Substitutions in a minibinder against a MarR family regulator

The target is a MarR family winged helix-turn-helix transcriptional regulator from Gammaproteobacteria.

Target sequence: MKKSDNTGGTENSPENEASFDNRDRLYEICLNRSLVLAARKIRTLYEERIKPLKINSSQLSLLFEVKLSRRLDAQHRYPTLSEVACSLDVIVSAVSHACKPLIRDSLIEIIADSQDRRIKRIGLTAHGENVLQSALTLLSELNGEIRTVIGDGEFENFMNMTVKICSGELSEKIFTAGYANKQKEDRL

Starting binder: MTRAERLKNQYSKEELRELLADFRADGANDDDDDDDDGGADSREQRAFLAARFAFEIKQALNMKDQ

The two are predicted to dock like this:
């Protein structure tokens, strides 16, 4: 305890005053921190549910993105590495690194574009399609479980809030209000 | 380039609306077209894809043309 020692006021608690309380309350009400922690909790549930398929959530996102990109493409082409990177909001080298184990495990393959063989595209193998289908079945069941635990109404309210945040409408309104306040202060 | 931007480049707004309607109707897609067992998309897989299609297509429809 008084072990020694003489670090001198090191164990004092001057920050026990109002600043400690404010700091704790800031963390408790910080929307950004709360969403980051909530997303991590959901990601853990997803990763545990798909663990038997021996892929992680990043690999699942890549497999799904490849299928989604092909189904939405007007010419039904598989995506390039660059297109996948853009869709996942990561750099191309991150996609390239994530592809290596998936190629080794025969879930994806790199294929040359039919019209320009210098263009390389990411395709799902038959095994990759099966793994993706199994993963989405498991996650559909998990989403039903989450919805049951949370309640349909609360789940829908939460999803509506995330849509408002992701649509850009919130950011636009906040920036507009900040601009107006800044102009009022400049007039003073 | 985002997926919504690529969709806007590939499809007109009317084509995007048709695509959205087709994916929503596809939730009732008949399993008889997939007589074989192994390669058919499950109903759950189609629902996941349809939900993501709807989100992406709605983003593209809401983009300003300029």
């Amino acid at each position: 305890m008084k072990k020694s020692d003489n670090t001198g006021g090191t164990e004092n608690s001057p920050e026990n005053e109002a600043s400690f309380d404010n700091r704790d309350r800031l963390y408790e009400i910080c929307l950004n921190r709360s969403l980051v922690l909530a997303a991590r909790k959901i990601r853990t549930l997803y990763e545990e549910r798909i663990k038997p398929l021996k892929i992680n959530s990043s690999q699942l996102s890549l497999l799904f993105e490849v299928k989604l990109s092909r189904r939405l493409d007007a010419q039904h082409r598989y995506p390039t590495l660059s297109e996948v990177a853009c869709s996942l909001d990561v750099i191309v080298s991150a996609v390239s690194h994530a592809c290596k184990p998936l190629i080794r495990d025969s879930l994806i393959e790199i294929i040359a574009d039919s019209q320009d063989r210098r263009i390389k595209r990411i395709g799902l193998t038959a095994h990759g399609e099966n793994v993706l289908q199994s993963a989405l079945t498991l996650l559909s069941e998990l989403n039903g479980e989450i919805r049951t635990v949370i309640g349909d109404g609360e789940f829908e309210n939460f999803m509506n809030m995330t849509v408002k945040i992701c649509s850009g409408e919130l950011s636009e309104k906040i920036f507009t209000a900040g601009y107006a306040n800044k102009q009022k202060e400049d007039r003073l | 380039m985002t997926r919504a931007e690529r969709l806007k480049n590939q499809y007109s707004k009317e084509e995007l609306r048709e695509l959205l309607a087709d994916f929503r109707a596809d939730g009732a897609n008949d399993d008889d077209d997939d007589d074989d067992d192994g390669g058919a998309d499950s109903r759950e897989q189609r629902a996941f894809l349809a939900a993501r299609f709807a989100f992406e297509i709605k983003q593209a429809l809401n983009m300003k043309d300029q």

All structures and outcomes here are computed predictions, unconfirmed by experiment.

Q: The first step changes Phe48 to Tyr in binder helix 3. The start has no reliable placement on the target, so its contacts are unknown. What is the expected effect on binding?

A: Binding is expected to diminish. The variant cannot be placed reliably either, so contacts offer no explanation. The start remains the working design.

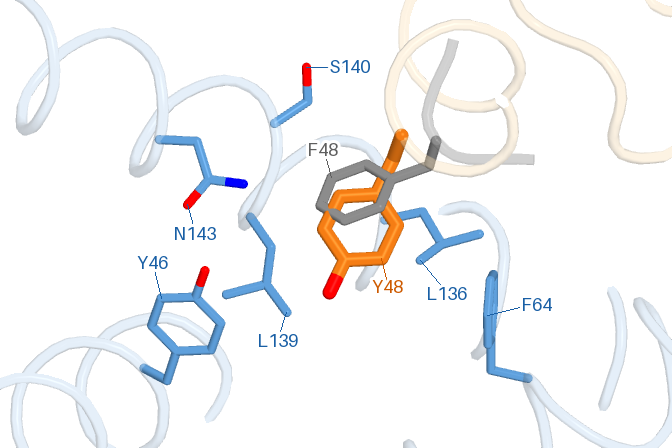
Phe48 to Tyr near target Tyr46, Phe64 and Leu136, with the old side chain gray, the new one orange and target residues blue. Only one of the repeated predictions is pictured each time, with dashes for its possible hydrogen bonds; the text goes by what most predictions agree on, which may be fewer bonds.

Q: Does binding survive Tyr11 to Lys in a loop, with Phe48 to Met and Arg52 to Leu in helix 3?

A: No, it is predicted to weaken, and the substitutions are dropped. With both poses uncertain, the cause is unclear.

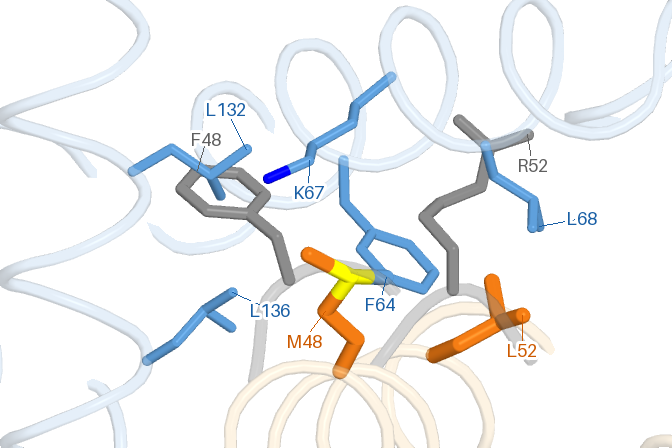
Phe48 to Met and Arg52 to Leu near target Phe64 and Leu68, with the old binder overlaid on the new pose.

Q: How do Arg3 to Leu in helix 1 and Phe48 to Trp alter recognition of the target?

A: Predicted recognition improves, and this becomes the working design. A credible pose emerges: Leu3 rests against target Leu68 and Leu72, while Trp48 lies among target Tyr46, Phe64, Leu136 and Leu139 and hydrogen-bonds to Ser140. Both plausibly anchor the binder by covering hydrophobic surface, though their shares cannot be separated.

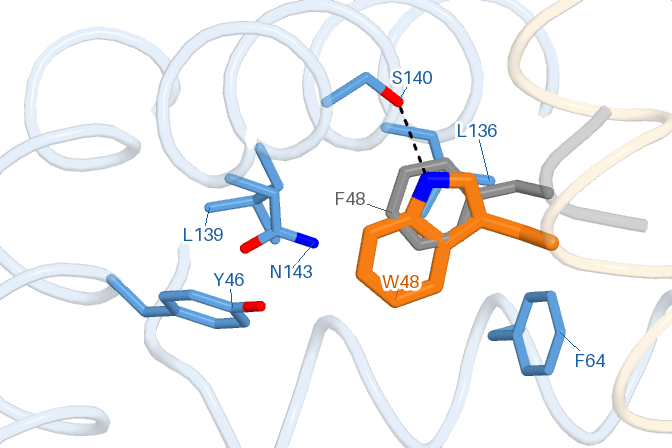
Phe48 to Trp near target Phe64, Leu136 and Ser140.

Q: In helix 3, Glu44 touches target Thr137 and Ser140, Gln45 hydrogen-bonds to target Gln133, and Phe55 meets target Cys166 and Ser167. What should Glu44 to Arg, Gln45 to Arg and Phe55 to Met do to binding?

A: They are expected to diminish it greatly and are discarded. The pose becomes uncertain, perhaps because two long, positive side chains fit poorly against this target helix.

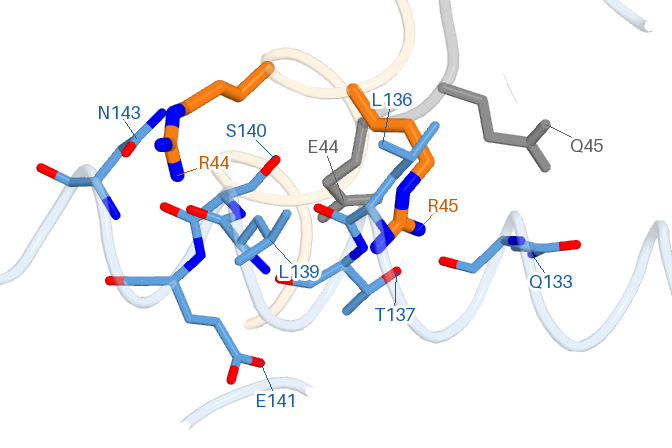
Glu44 to Arg and Gln45 to Arg, overlaid on the earlier pose near target Gln133 and Thr137.

Q: Arg6 in helix 1 hydrogen-bonds to target Ser69 and forms a salt bridge with target Glu83. Does binding survive Arg6 to Lys together with Phe55 to Tyr?

A: Yes, predicted binding is about the same, and the working design stands. Lys6 pairs with target Asp73 and Glu83, Tyr55 only grazes target Cys166, and binder Gln45 and Gln59 lose hydrogen bonds. Keeping a positive charge beside the acidic residues may offset those losses.

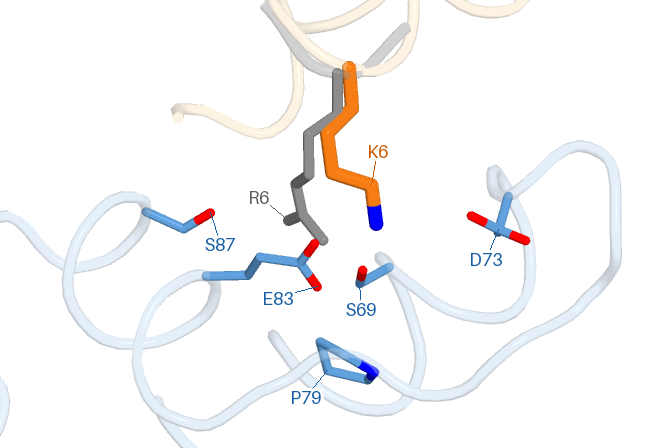
Arg6 to Lys near target Ser69, Asp73 and Glu83.

Q: Leu3 and helix 3's Phe53 both contact target Leu68 and Leu72, with Phe53 also reaching target Arg71. Loop residue Ser42 touches target Gln133. How do Leu3 to Asn, Ser42 to Asn and Phe53 to Tyr alter recognition?

A: Modelled recognition worsens, so none is kept. Asn3 hydrogen-bonds to target Glu65 and Ser87, but neither it nor Tyr53 reaches target Leu68, and Asn42 scarcely meets target Gln133. The new polar bonds seem not to repay the lost packing.

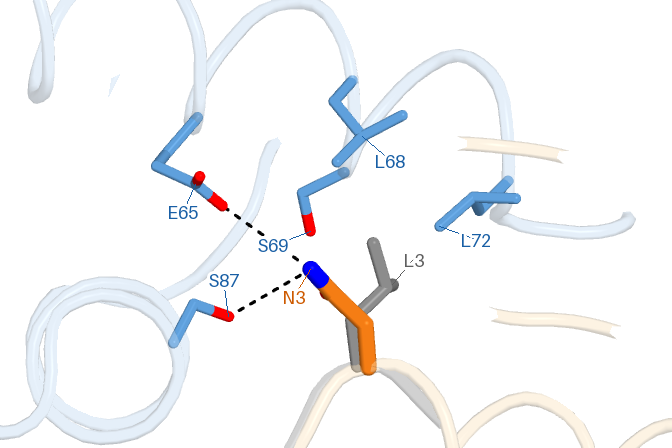
Leu3 to Asn near target Glu65, Leu68 and Ser87.

Q: In helix 3, Leu49 and Arg52 lie against target Phe64 and Leu68, Arg52 pairs with target Glu65, and Glu56 brushes target Leu72. What is expected of Leu49 to Phe, Arg52 to Tyr and Glu56 to Gln?

A: Binding is expected to fall sharply, and the set is dropped. No dependable pose remains. The aromatic rings may crowd the site, and tyrosine cannot replace a salt bridge.

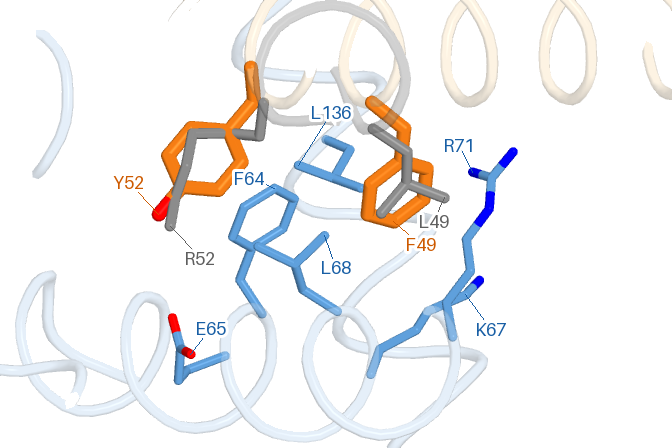
Leu49 to Phe and Arg52 to Tyr near target Phe64, Glu65 and Leu68.

Q: Arg6 pairs with target Glu83, Trp48 covers its hydrophobic patch, and helix 3's Gln59 hydrogen-bonds to the backbone of target Ser167. Does binding survive Arg6 to Asp, Trp48 to Ile and Gln59 to Glu?

A: No, it is predicted to weaken greatly, and the working design stays. The placement becomes unreliable. Asp6 probably repels target Glu83, while Ile48 offers less surface and no side-chain hydrogen bond.

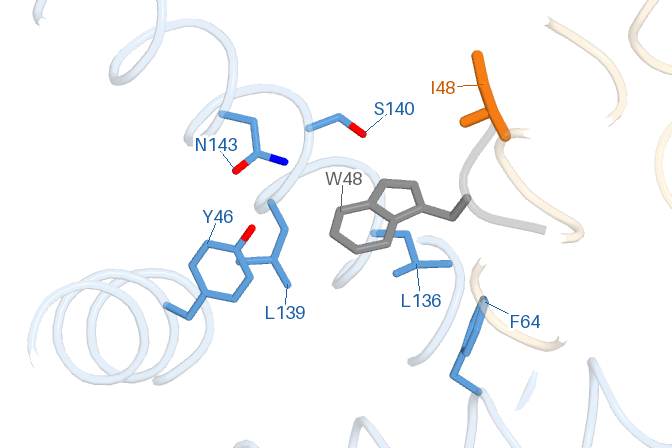
Trp48 to Ile, overlaid on the earlier pose near target Phe64 and Leu136.

Q: Leu3 sits against target Leu68 and Leu72, and Glu44 against target Thr137 and Ser140. How do Leu3 to Ala and Glu44 to Lys alter recognition?

A: Predicted recognition is far worse, and neither is kept. No clear pose survives. Alanine may be too short to reach the leucines, or a positive charge may again be unwelcome at position 44.

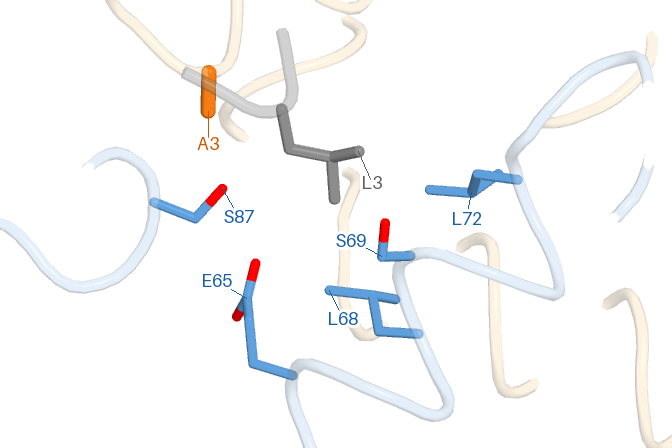
Leu3 to Ala, overlaid on the earlier pose near target Leu68 and Leu72.

Q: Leu7 in helix 1 touches target Leu72. What is the expected effect of Leu7 to Val?

A: It is expected to enhance binding and joins the working design. Val7 keeps the contact and binder Ile57 now shares it, although Gln59 loses its hydrogen bond. The shorter side chain may let the helices settle more closely around target Leu72.

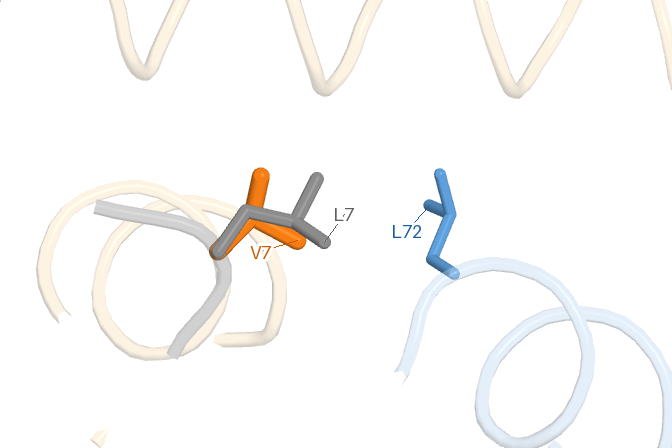
Leu7 to Val beside target Leu72.

Q: In helix 3, Phe53 contacts target Leu68, Arg71 and Leu72, Glu56 contacts target Leu72, and Asn62 has no lasting partner. Does binding survive Phe53 to Ala, Glu56 to Gln and Asn62 to Ile?

A: Yes, and it is predicted to improve, so all three carry forward. Ala53 and Gln56 touch target Leu72, Ile62 stays free, and Trp48 leaves target Tyr46. Binder Phe23 now reaches target Arg71, possibly using room the removed ring leaves.

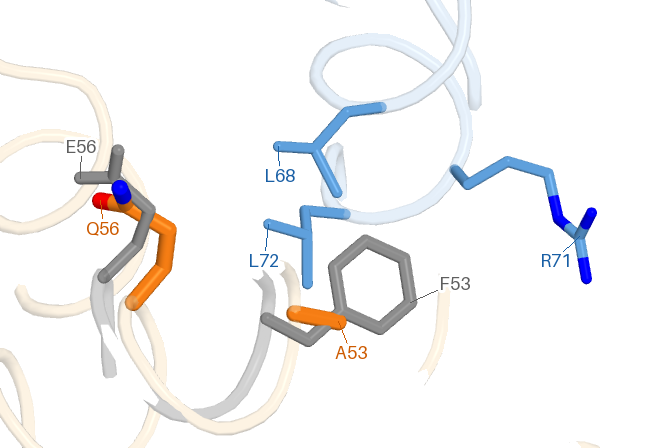
Phe53 to Ala and Glu56 to Gln near target Arg71 and Leu72.

Q: Gln10 in helix 1 hydrogen-bonds to target Asp73 and Ala74, loop residue Asp41 forms salt bridges with target Lys67 and Arg71, and Trp48 hydrogen-bonds to target Ser140. How do Gln10 to Asp, Asp41 to Ala and Trp48 to Phe alter recognition?

A: Computed recognition worsens, and the set is discarded. Asp10 faces the like charge of target Asp73, Ala41 loses the salt bridges, and Phe48 covers the patch without the hydrogen bond. Any of these could contribute.

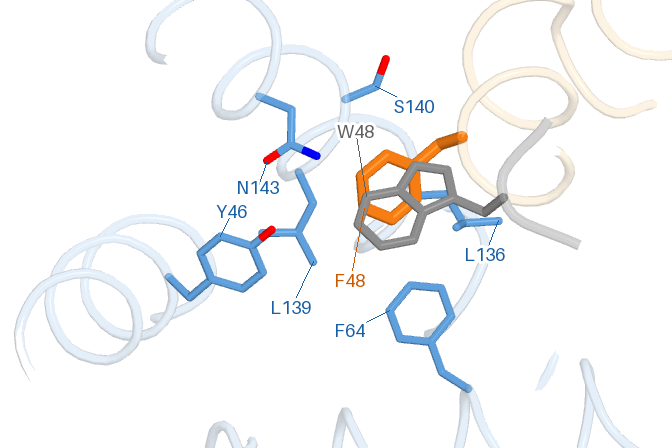
Trp48 to Phe near target Phe64, Leu139 and Ser140.

Q: Asp41 and Trp48 have those same partners, and helix 3's Ile57 touches target Leu72. What should Asp41 to Trp, Trp48 to Ile and Ile57 to Val do to binding?

A: They are expected to diminish it and are dropped. The pose shifts, with Trp41 lying on target Lys67, Leu132, Gln133 and Leu136 and hydrogen-bonding to Glu129. That apparently cannot make up for the lost salt bridges, Ile48 missing target Phe64 and Leu139, and Val57 hardly reaching target Leu72.

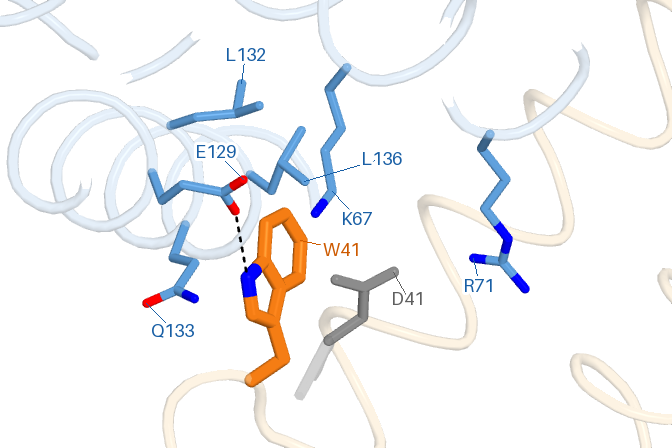
Asp41 to Trp near target Lys67, Arg71 and Glu129.

Q: Tyr11 hydrogen-bonds to the backbone of target Leu72 and Ala74, and Gln45 now lies against target Lys67, Gln133 and Leu136. Does binding survive Tyr11 to Arg and Gln45 to Arg?

A: No, it is predicted to weaken severely, and neither is kept. The pose is unresolved. Losing tyrosine's bonds and bringing a positive charge near target Lys67 are both plausible causes.

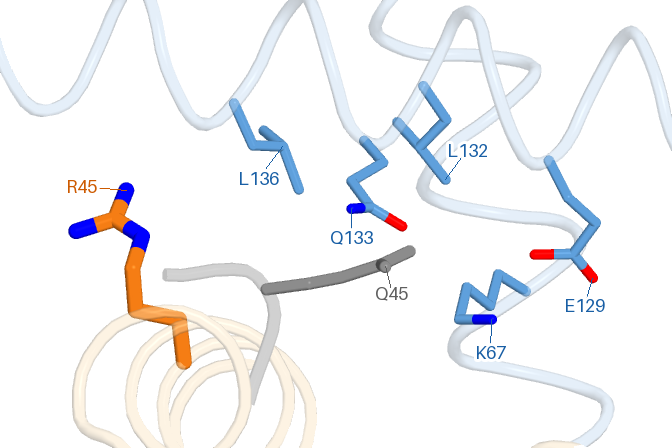
Gln45 to Arg, overlaid on the earlier pose near target Lys67 and Gln133.

Q: Loop residue Asp36 has no stable partner, Gln45 sits as just described, and Phe55 touches target Cys166 and Ser167. How do Asp36 to Val, Gln45 to Ala and Phe55 to Asn alter recognition?

A: Predicted recognition improves, and all three enter the working design. Val36 and Asn55 make no lasting contact, while Ala45 touches target Gln133. Binder Asp41 and Ser42 gain hydrogen bonds to that glutamine, and Trp48 to the backbone of target Leu136. Alanine may allow a closer approach, though its effect is not isolated.

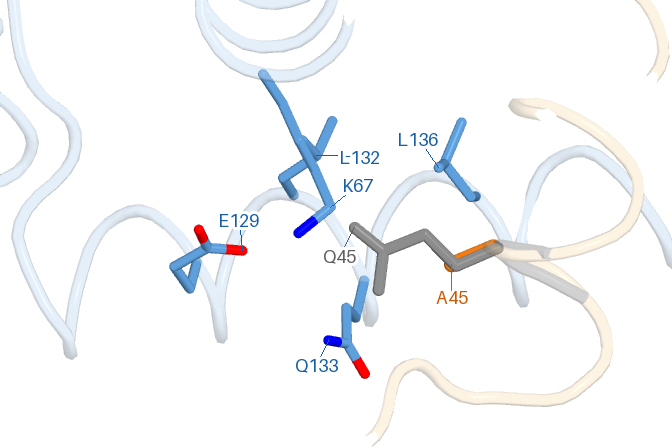
Gln45 to Ala near target Lys67, Gln133 and Leu136.

Q: Asp41 engages target Lys67, Arg71 and Gln133, Glu44 touches target Thr137 and Ser140, and the binder's terminal Gln66 is free. What is expected of Asp41 to Pro, Glu44 to Ile and Gln66 to Arg?

A: Binding is expected to drop steeply, so the working design stands. No trustworthy pose remains. Proline removes the charge and may distort the loop, and isoleucine may suit the polar neighbours poorly.

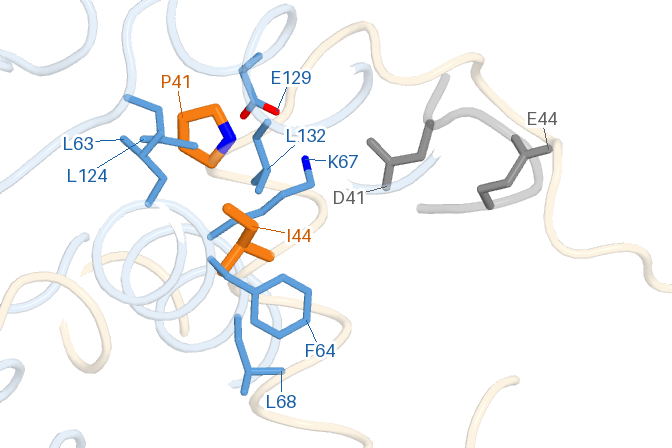
Asp41 to Pro and Glu44 to Ile, overlaid on the earlier pose near target Lys67 and Glu129.

Q: Tyr11 bonds to the target backbone at Leu72 and Ala74, and Ala53 touches that same leucine. Does binding survive Tyr11 to Val and Ala53 to Gln?

A: No, it is predicted to weaken greatly, and both are dropped. The placement is again uncertain. Valine cannot make tyrosine's hydrogen bonds, which seems a likelier cause than size alone at position 53, where phenylalanine fits in earlier designs.

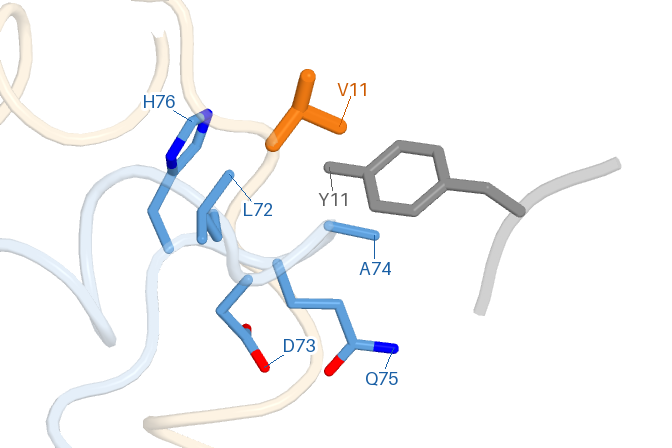
Tyr11 to Val, overlaid on the earlier pose near target Leu72 and Ala74.

The best design overall, predicted to bind far better than the start, carries Arg3 to Leu, Leu7 to Val, Asp36 to Val, Gln45 to Ala, Phe48 to Trp, Phe53 to Ala, Phe55 to Asn, Glu56 to Gln and Asn62 to Ile.

Final binder: MTLAERVKNQYSKEELRELLADFRADGANDDDDDDVDGGADSREARAWLAARAANQIKQALIMKDQ

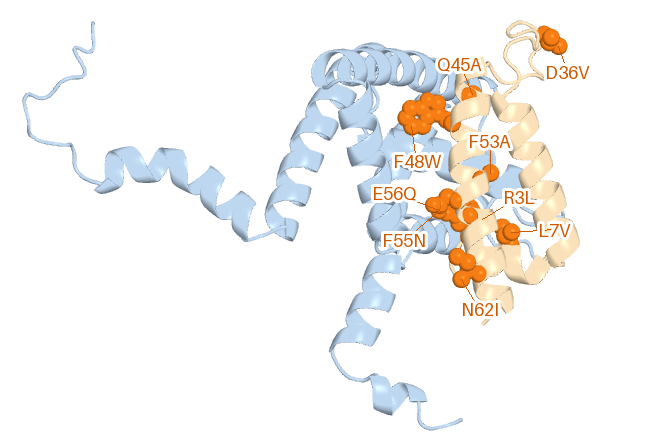
The final complex, with the target pale blue, the binder pale orange and side chains that differ from the start as orange spheres.

The predictions favor covering two hydrophobic areas. Target Phe64, Leu136 and Leu139 take a large ring that can also donate a hydrogen bond, supplied by Trp48. Target Leu68 and Leu72 take aliphatic side chains, supplied by Leu3, Val7, Leu49, Ala53 and Ile57.

Around these, they favor complementary charges: Arg6 or lysine by target Glu83, Arg52 by target Glu65, and Asp41 by target Lys67 and Arg71. They also favor Gln10 and Tyr11 hydrogen-bonding around target Ala74, and a small residue at binder position 45. Although the evidence comes from combined substitutions, they argue against positive charges at binder positions 44 and 45, acids at 6 and 10, a short or polar residue at 3, aromatics at 49 and 52, and replacing Tyr11, Asp41 or Trp48.